Reading the interface of a minibinder against an S1/P1 nuclease

The starting design is a 72-residue minibinder that lies across a largely helical face of its target, an S1/P1 nuclease from an uncultured Duncaniella species. It makes contact through its N-terminal loops and two short strands.

Target sequence: DAITALRYSIGILSDQSKNQEEKSLALKMLCHILADIHQPLHMGHATDYGGNTVKLKYFGRDTNLHSIWDNALTESAHKWSYTEWQQQIDRTTPVGEKIIISGNIDDWATQSVKLAEEVYNFFPSGKHVSYNDVAHWTPVIEEQLLKGGLRLAHVLNTLFDPSYNGGGTVTSPAQF

Starting binder: MKKTYVAVDKYGNLQRDEDGDEIILDSIKEYIDYVYDVVGIEDDDIVSIIDENDEAIRMTFAQLKEKEKEEQ

Modelled complex:
């Protein structure tokens, strides 16, 4: 699963016996999978393939719950310029950042599972997604992107910067 | 250093005011009241505070409430 794959990737990146090709692949896997767990439907129910079978109407188009969350996150990432990312980081205080980066991978995944439950409850099959629905969830999506970015930086700094102390609860690669 | 109480929801998202600024409470009592009444944090939910050493501490909301009783 995603947690096992994340820990495996971190293990490879912290292993001096691994070559550059192995570490490069592990880094790509780390970045990809860590981002994936911050899309809550990637932590959703297996029985509906993370919401892929939950059919919705999205402004006149037939779609599904998994796809609208994937697309919304992707669109937000494409829209956020360097300046917009800087603005989001600037609105996050050092104490807020310490809270966000605290916990391990299980803790982060648990948060996404809890969010997925709320998302499922909000989007029953057949729902016609309104502008109010989008407005409600857009700040949540933005916080998920912010958390993913800050947590990835925290993991990378923990792996590769021996002087790094972010003030969170995990201080070595093995503790993730 | 003074403990800092940053409000987060049960999904780990920072609570923010109308201006987009983080909600930070000055006392454990204000924090408990806010996260219970406004955010809806329950006993099993994990909360975090920043301790006197500027480091994050994680515990259940139930545990935080017990620490408040001890520190009164």
């Amino acid at each position: 699963d995603a947690i096992t794959a994340l820990r495996y990737s971190i293990g490879i990146l912290s292993d001096q016996s691994k070559n550059q090709e192995e570490k490069s692949l592990a880094l790509k896997m780390l970045c990809h999978i860590l981002a994936d767990i911050h899309q809550p439907l990637h932590m959703g129910h297996a029985t509906d393939y993370g919401g892929n079978t939950v059919k919705l109407k999205y402004f006149g188009r037939d779609t599904n719950l998994h796809s609208i969350w994937d697309n919304a996150l992707t669109e937000s990432a494409h829209k956020w310029s360097y300046t917009e990312w800087q603005q989001q980081i600037d609105r996050t205080t050092p104490v807020g950042e310490k809270i966000i980066i605290s916990g391990n991978i299980d803790d982060w995944a648990t948060q996404s599972v809890k969010l997925a439950e709320e998302v499922y409850n909000f989007f029953p099959s057949g729902k016609h997604v309104s502008y109010n629905d989008v407005a409600h969830w857009t700040p949540v999506i933005e916080e998920q992107l912010l958390k993913g970015g800050l947590r990835l930086a925290h993991v990378l700094n923990t792996l590769f910067d021996p002087s790094y102390n972010g003030g969170g609860t995990v201080t070595s690669p093995a503790q993730f | 250093m003074k403990k800092t109480y940053v409000a987060v929801d049960k999904y780990g998202n920072l609570q923010r005011d109308e201006d987009g600024d983080e909600i930070i409470l000055d006392s454990i009592k204000e924090y408990i009241d806010y996260v219970y009444d406004v955010v809806g944090i329950e006993d099993d939910d994990i909360v975090s505070i920043i301790d006197e050493n500027d480091e994050a501490i994680r515990m259940t909301f139930a545990q935080l409430k017990e620490k408040e009783k001890e520190e009164q």

The binder's Val6, Leu14 and Ile50 cover a nonpolar patch around the target's Val95, Ile99 and Ile100, with polar contacts on either side. All structures and outcomes here come from computer predictions of the complex, with nothing measured. Each trial edits the current lead, at first the starting design, and is compared with it.

Trial 1 makes the edit Arg16Tyr. This binder loop arginine forms a salt bridge with the target's Glu143 and hydrogen bonds to Thr92 and the backbone of Arg91. Briefly, what does the edit do to predicted binding?

Result: It impairs it. Tyrosine keeps only a hydrogen bond to Glu143. A neutral ring probably cannot replace a charged group that bridges separate parts of the target.

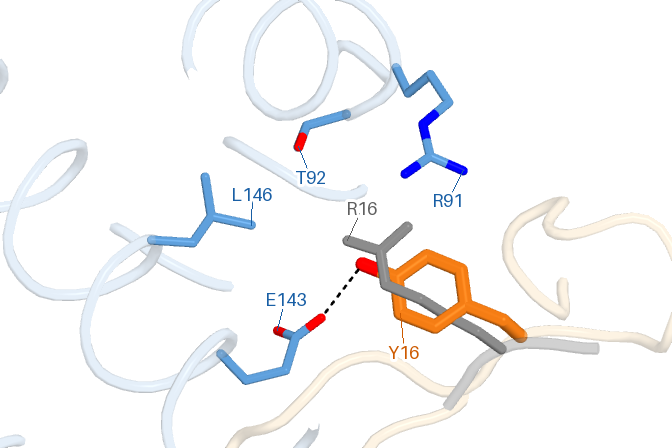
Arg16Tyr near the target's Arg91, Thr92 and Glu143, with the old side chain gray, the new one orange and target residues blue. These views use one predicted model apiece and draw its polar contacts as dashes; the text follows the consensus of the predictions, so the two can differ.

Trial 2 pairs Arg16Tyr with Tyr11Phe. The binder's loop residue Tyr11 rests against the target's Lys114, Leu115 and Glu118, and its backbone hydrogen bonds to Lys147. Does the pair sacrifice predicted strength?

Result: Yes, strength is sacrificed. Phe11 preserves those contacts, while Tyr16 again lacks the salt bridge, which may be enough to explain the decline.

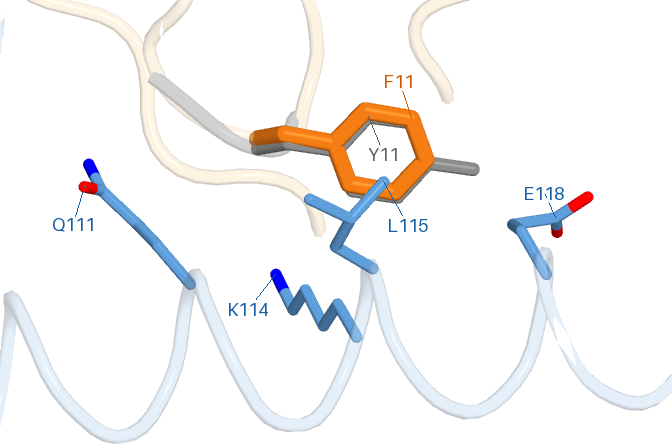
Tyr11Phe beside the target's Lys114, Leu115 and Glu118.

Trial 3 combines Arg16Tyr with Ile50Val. Ile50, on the binder's first strand, touches the target's Val95, Lys98 and Ile99. Is this variant predicted to bind more strongly or more weakly than the current lead?

Result: Much more weakly. Val50 has the same neighbors, but the binder's Asp54 loses its backbone hydrogen bond to Lys98. The drop exceeds that of Arg16Tyr alone, suggesting that valine fills this spot less well.

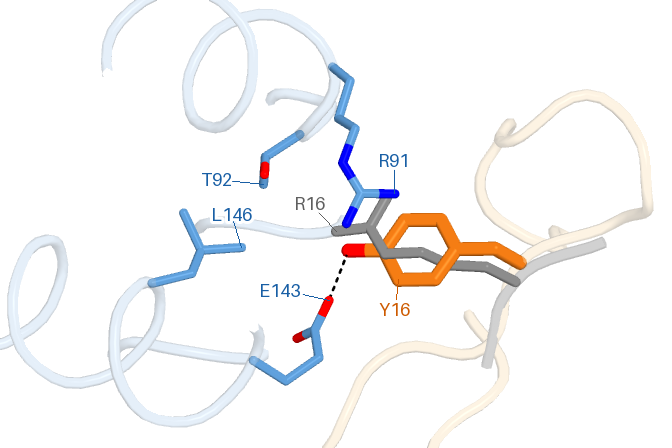
Arg16Tyr with the target's Arg91, Thr92, Glu143 and Leu146.

Trial 4 tries Ile50Phe and Asp54Gln. Asp54, on the binder's second strand, forms a salt bridge with the target's Lys98, which Ile50 also touches. Is the pair harmful or helpful to the modelled complex?

Result: Harmful. Phe50 reaches the same residues as isoleucine, Gln54 offers Lys98 only a hydrogen bond, and the binder's Thr4 loses touch with Val95. Either the bulkier ring or the missing charge could be responsible.

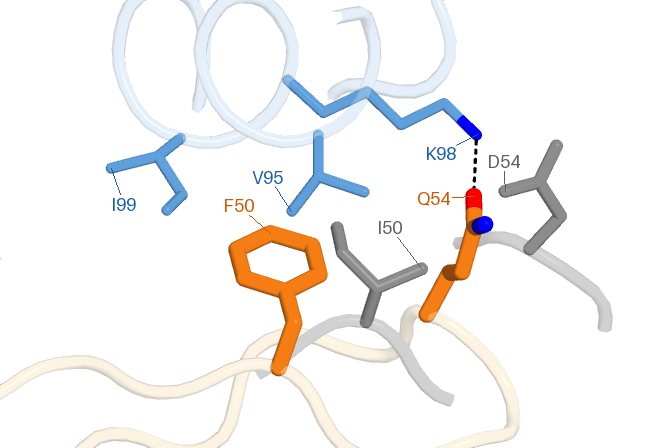
Ile50Phe and Asp54Gln beside the target's Val95, Lys98 and Ile99.

Trial 5 changes two binder loop residues, with Leu14Lys and Glu22Pro. Leu14 sits against the target's Gly96 and Ile100, while Glu22 touches Thr92 and hydrogen bonds to Thr93. How does predicted binding respond?

Result: It is severely impaired, and the binder can no longer be placed reliably. Lysine would bring charge to a nonpolar surface, and proline lacks glutamate's hydrogen-bonding side chain, so both are plausible causes.

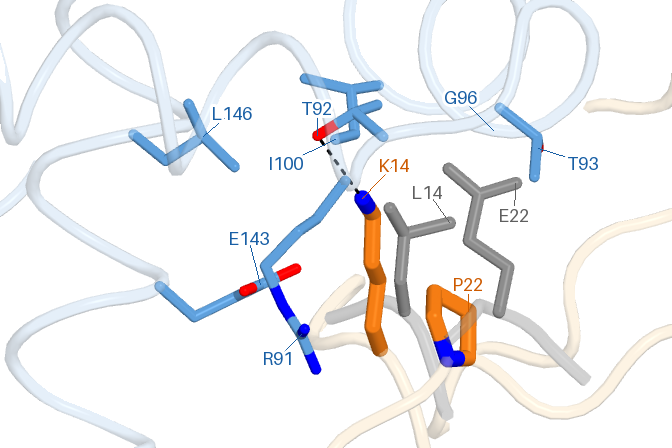
Leu14Lys and Glu22Pro with the target's Thr92, Thr93, Gly96 and Ile100.

Trial 6 edits the same positions, facing the target's Ile100 and Thr93, with Leu14Gln and Glu22Val. Do these cost any predicted strength?

Result: Yes, a great deal, and the binder's position is again uncertain. Both trials make position 14 polar and position 22 nonpolar, probably the reverse of what their surroundings suit, though neither separates the two effects.

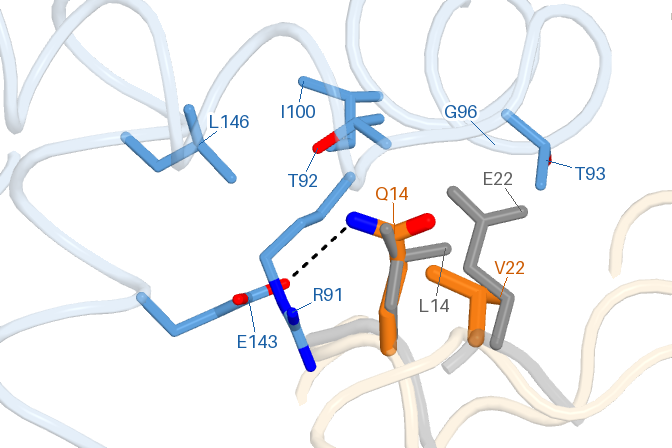
Leu14Gln and Glu22Val with the target's Thr92, Thr93, Gly96 and Ile100.

Trial 7 joins Glu22Gln, opposite the target's Thr93, with Arg58His. Arg58, on the binder's second strand, lies along the target's Ser102, Gly103 and Thr169 and forms a salt bridge with Asp107. Is the variant a stronger or weaker binder in the prediction?

Result: Weaker. Gln22 retains glutamate's contacts, but His58 reaches only Ser102. The shorter, mostly neutral histidine is the likelier cause, although it is not tested alone.

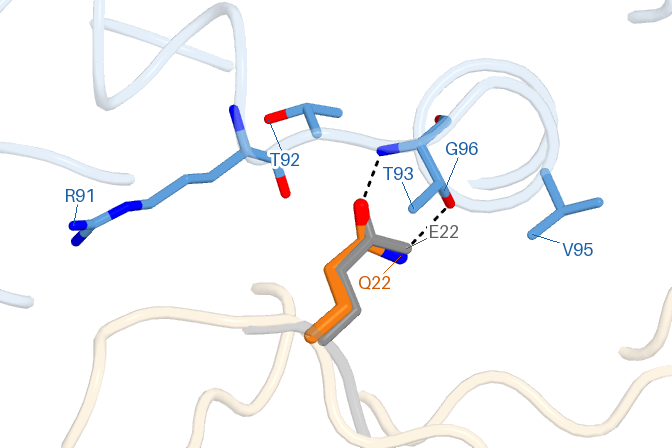
Glu22Gln beside the target's Thr92 and Thr93.

Trial 8 makes Ser48Glu and Arg58Val. Ser48, on the binder's first strand, touches the target's Ile99, and Arg58 pairs with Asp107. Are the edits expected to help or harm the complex?

Result: They harm it greatly. Glu48 still meets Ile99, but Val58 has no lasting contact with the target. Losing arginine's reach and charge probably matters, and an acid beside Ile99 may add to the cost.

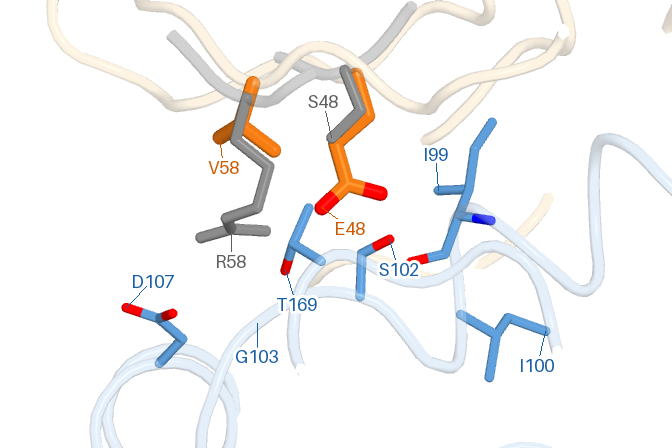
Ser48Glu and Arg58Val near the target's Ile99, Ser102 and Asp107.

Trial 9 tries Val6Leu and Ser48Thr. The binder's loop residue Val6 contacts the target's Val95 and Ile99, and Ser48 also meets Ile99. Briefly, what is the predicted effect on binding?

Result: Essentially none, so the current lead stays. Both new residues keep the same partners, though the binder's Ile50 loses contact with Lys98. Modest enlargement with similar chemistry appears tolerated here.

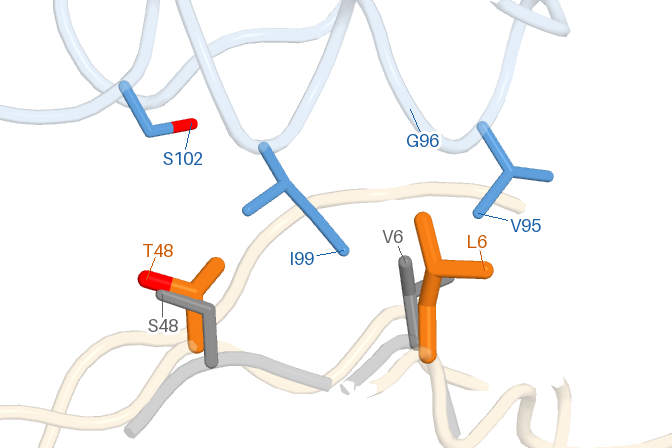
Val6Leu and Ser48Thr beside the target's Val95 and Ile99.

Trial 10 makes Ile50Met alone, replacing the binder residue that spans the target's Val95, Lys98 and Ile99. Does it sacrifice computed binding strength?

Result: Yes. Met50 keeps Val95 and Lys98 but loses Ile99. Since the valine and phenylalanine variants also fare worse, isoleucine's particular size and branched shape seem to matter beyond simply being nonpolar.

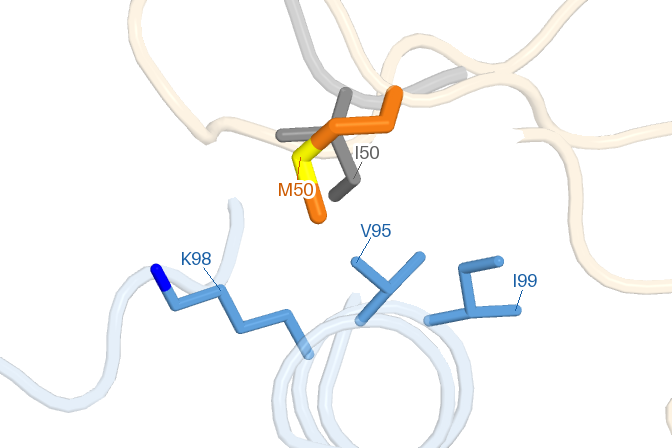
Ile50Met facing the target's Val95, Lys98 and Ile99.

Trial 11 makes Val8Ala, at a binder loop position that only grazes the target's Ile99. Is the variant expected to bind more strongly or more weakly?

Result: More strongly, and it becomes the current lead. Ala8 is just as marginal a contact, but the binder's Leu14 now reaches Ile99 and Ser48 hydrogen bonds to the target's Ser102. The smaller side chain may let its neighbors settle closer.

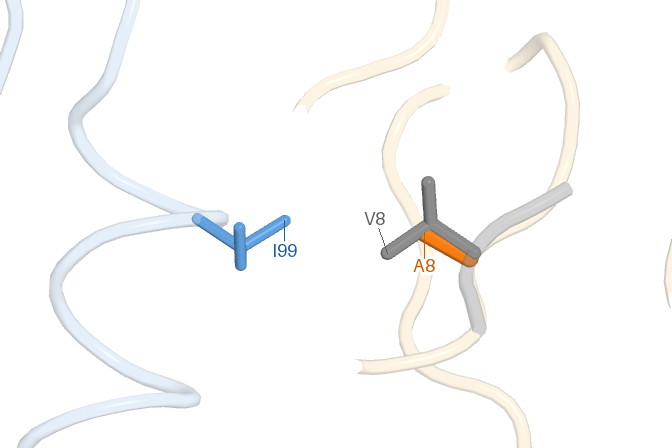
Val8Ala near the target's Ile99.

Trial 12 tries Ala8Pro and Ala56Asp. The binder's Ala8 skims the target's Ile99, while Ala56, on the second strand, shares a backbone hydrogen bond with the target's Gly167. Is the pair helpful or harmful to the predicted complex?

Result: Very harmful. Pro8 still skims Ile99, but Asp56 loses the Gly167 bond and only brushes Thr169. New contacts elsewhere, including a salt bridge from the binder's Asp21 to Arg91, do not compensate. Proline may strain the loop, or aspartate may unseat the strand.

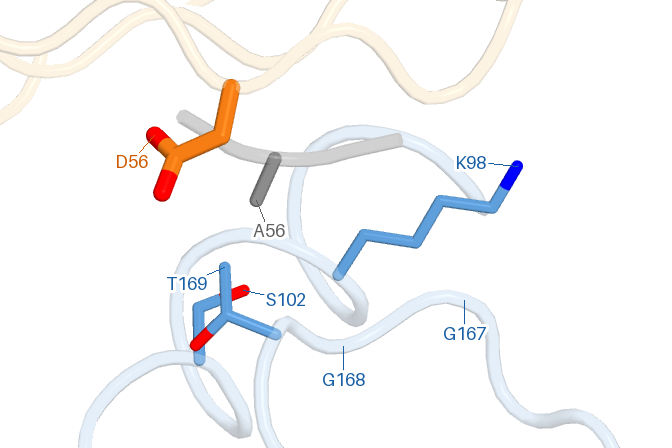
Ala56Asp near the target's Gly167, Gly168 and Thr169.

Trial 13 makes Thr4Val and Glu30Asp. The binder's loop residue Thr4 leans on the target's Val95, whereas Glu30, in the binder's first helix, has no consistent target contact. What happens to modelled binding?

Result: It improves, and both edits enter the current lead. Val4 still meets Val95 and Asp30 stays out of contact. Trading a hydroxyl for a methyl plausibly suits a nonpolar partner, but the contacts do not establish which edit helps.

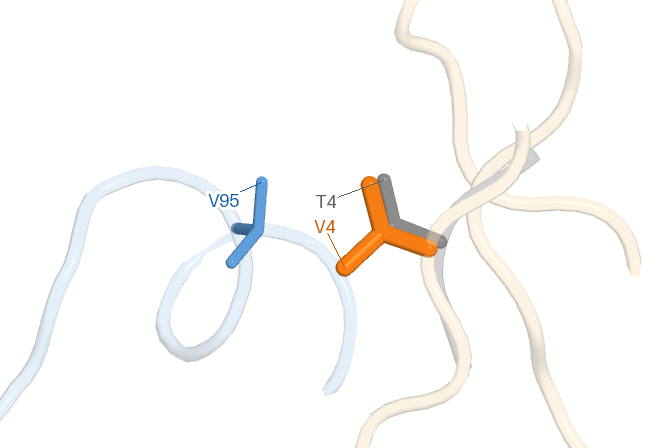
Thr4Val beside the target's Val95.

Trial 14 tries Asn13Ser and Ser48Ala. The binder's loop residue Asn13 touches the target's Glu143 and hydrogen bonds to Lys147. Ser48 touches Ile99 and now hydrogen bonds to Ser102. Is predicted strength sacrificed?

Result: No, strength improves, and both edits are carried forward. Ser13 keeps asparagine's contacts, while Ala48 stays against Ile99 without the Ser102 bond. Alanine may suit that nonpolar neighbor better, though the contacts alone do not explain the gain.

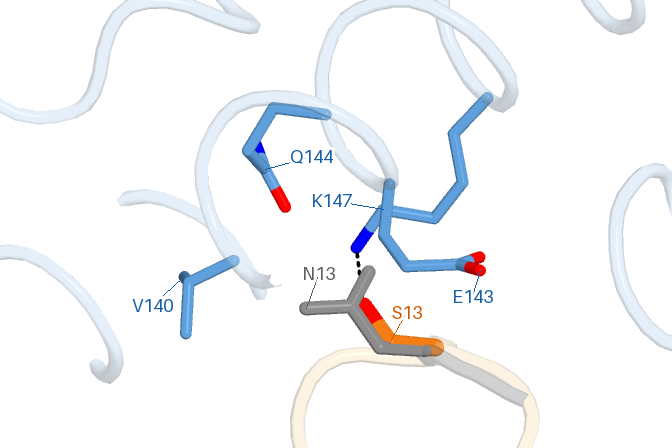
Asn13Ser beside the target's Glu143 and Lys147.

Trial 15 combines Glu22Val and Arg58Leu, replacing the binder's partners for the target's Thr93 and Asp107. Is this a stronger or weaker predicted binder than the current lead?

Result: Far weaker. Val22 touches only Thr92 and Leu58 only Thr169. Nonpolar side chains can supply neither the hydrogen bonds nor the salt bridge, and both losses may contribute.

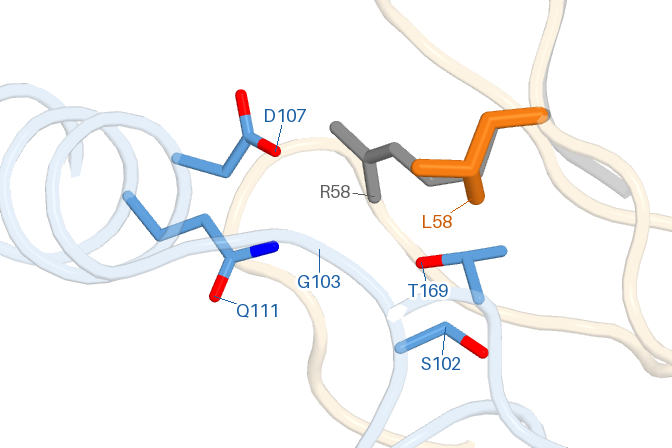
Arg58Leu near the target's Ser102, Asp107 and Thr169.

Trial 16 makes Arg58Tyr alone, at the binder position that stretches past the target's Ser102 and Gly103 to Asp107. Does it help or harm the computed complex?

Result: It does great harm. Tyr58 touches Ser102 and Gly103 and hydrogen bonds to the backbones of Ile99 and Ser102, but loses Asp107 and Thr169. Every replacement tried here forfeits the salt bridge, which suggests that a long, positive side chain is important.

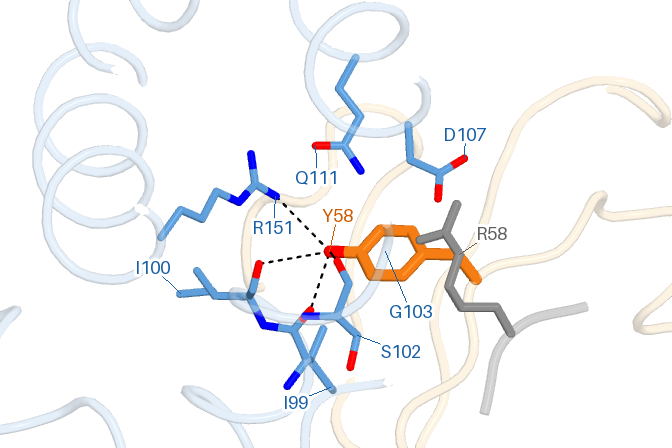
Arg58Tyr with the target's Ile99, Ser102, Gly103 and Asp107.

The best design overall comes from trial 14 and carries Thr4Val, Val8Ala, Asn13Ser, Glu30Asp and Ser48Ala. It is predicted to bind far better than the start, with a confidently modelled interface.

Final binder: MKKVYVAADKYGSLQRDEDGDEIILDSIKDYIDYVYDVVGIEDDDIVAIIDENDEAIRMTFAQLKEKEKEEQ

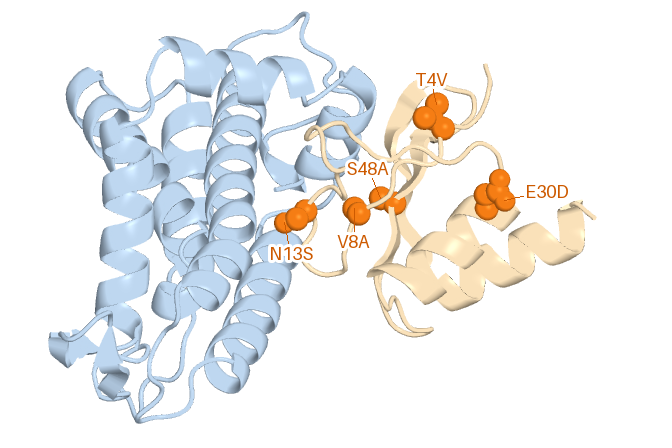
The whole final complex, with the target pale blue, the binder pale orange and side chains that differ from the start as orange spheres.

For this target, the predictions favor closely fitted nonpolar side chains over its Val95, Ile99 and Ile100: the binder's Val4, Val6, Leu14, Ala48 and especially Ile50, with a small Ala8 alongside. Around that patch, the clearest preferences are for binder arginines at 16 and 58, paired with the target's Glu143 and Asp107.

With less certainty, because these edits come in pairs, they favor a hydrogen-bonding side chain at binder position 22 for the target's Thr93, an acid at 54 for Lys98, a small polar residue at 13 for Lys147, and Ala56 with its backbone bonded to Gly167. An aromatic ring at 11 covers the target's Leu115 throughout the leads. The changes to avoid are replacing either arginine, reshaping Ile50 and, more tentatively, making position 14 polar or position 22 nonpolar.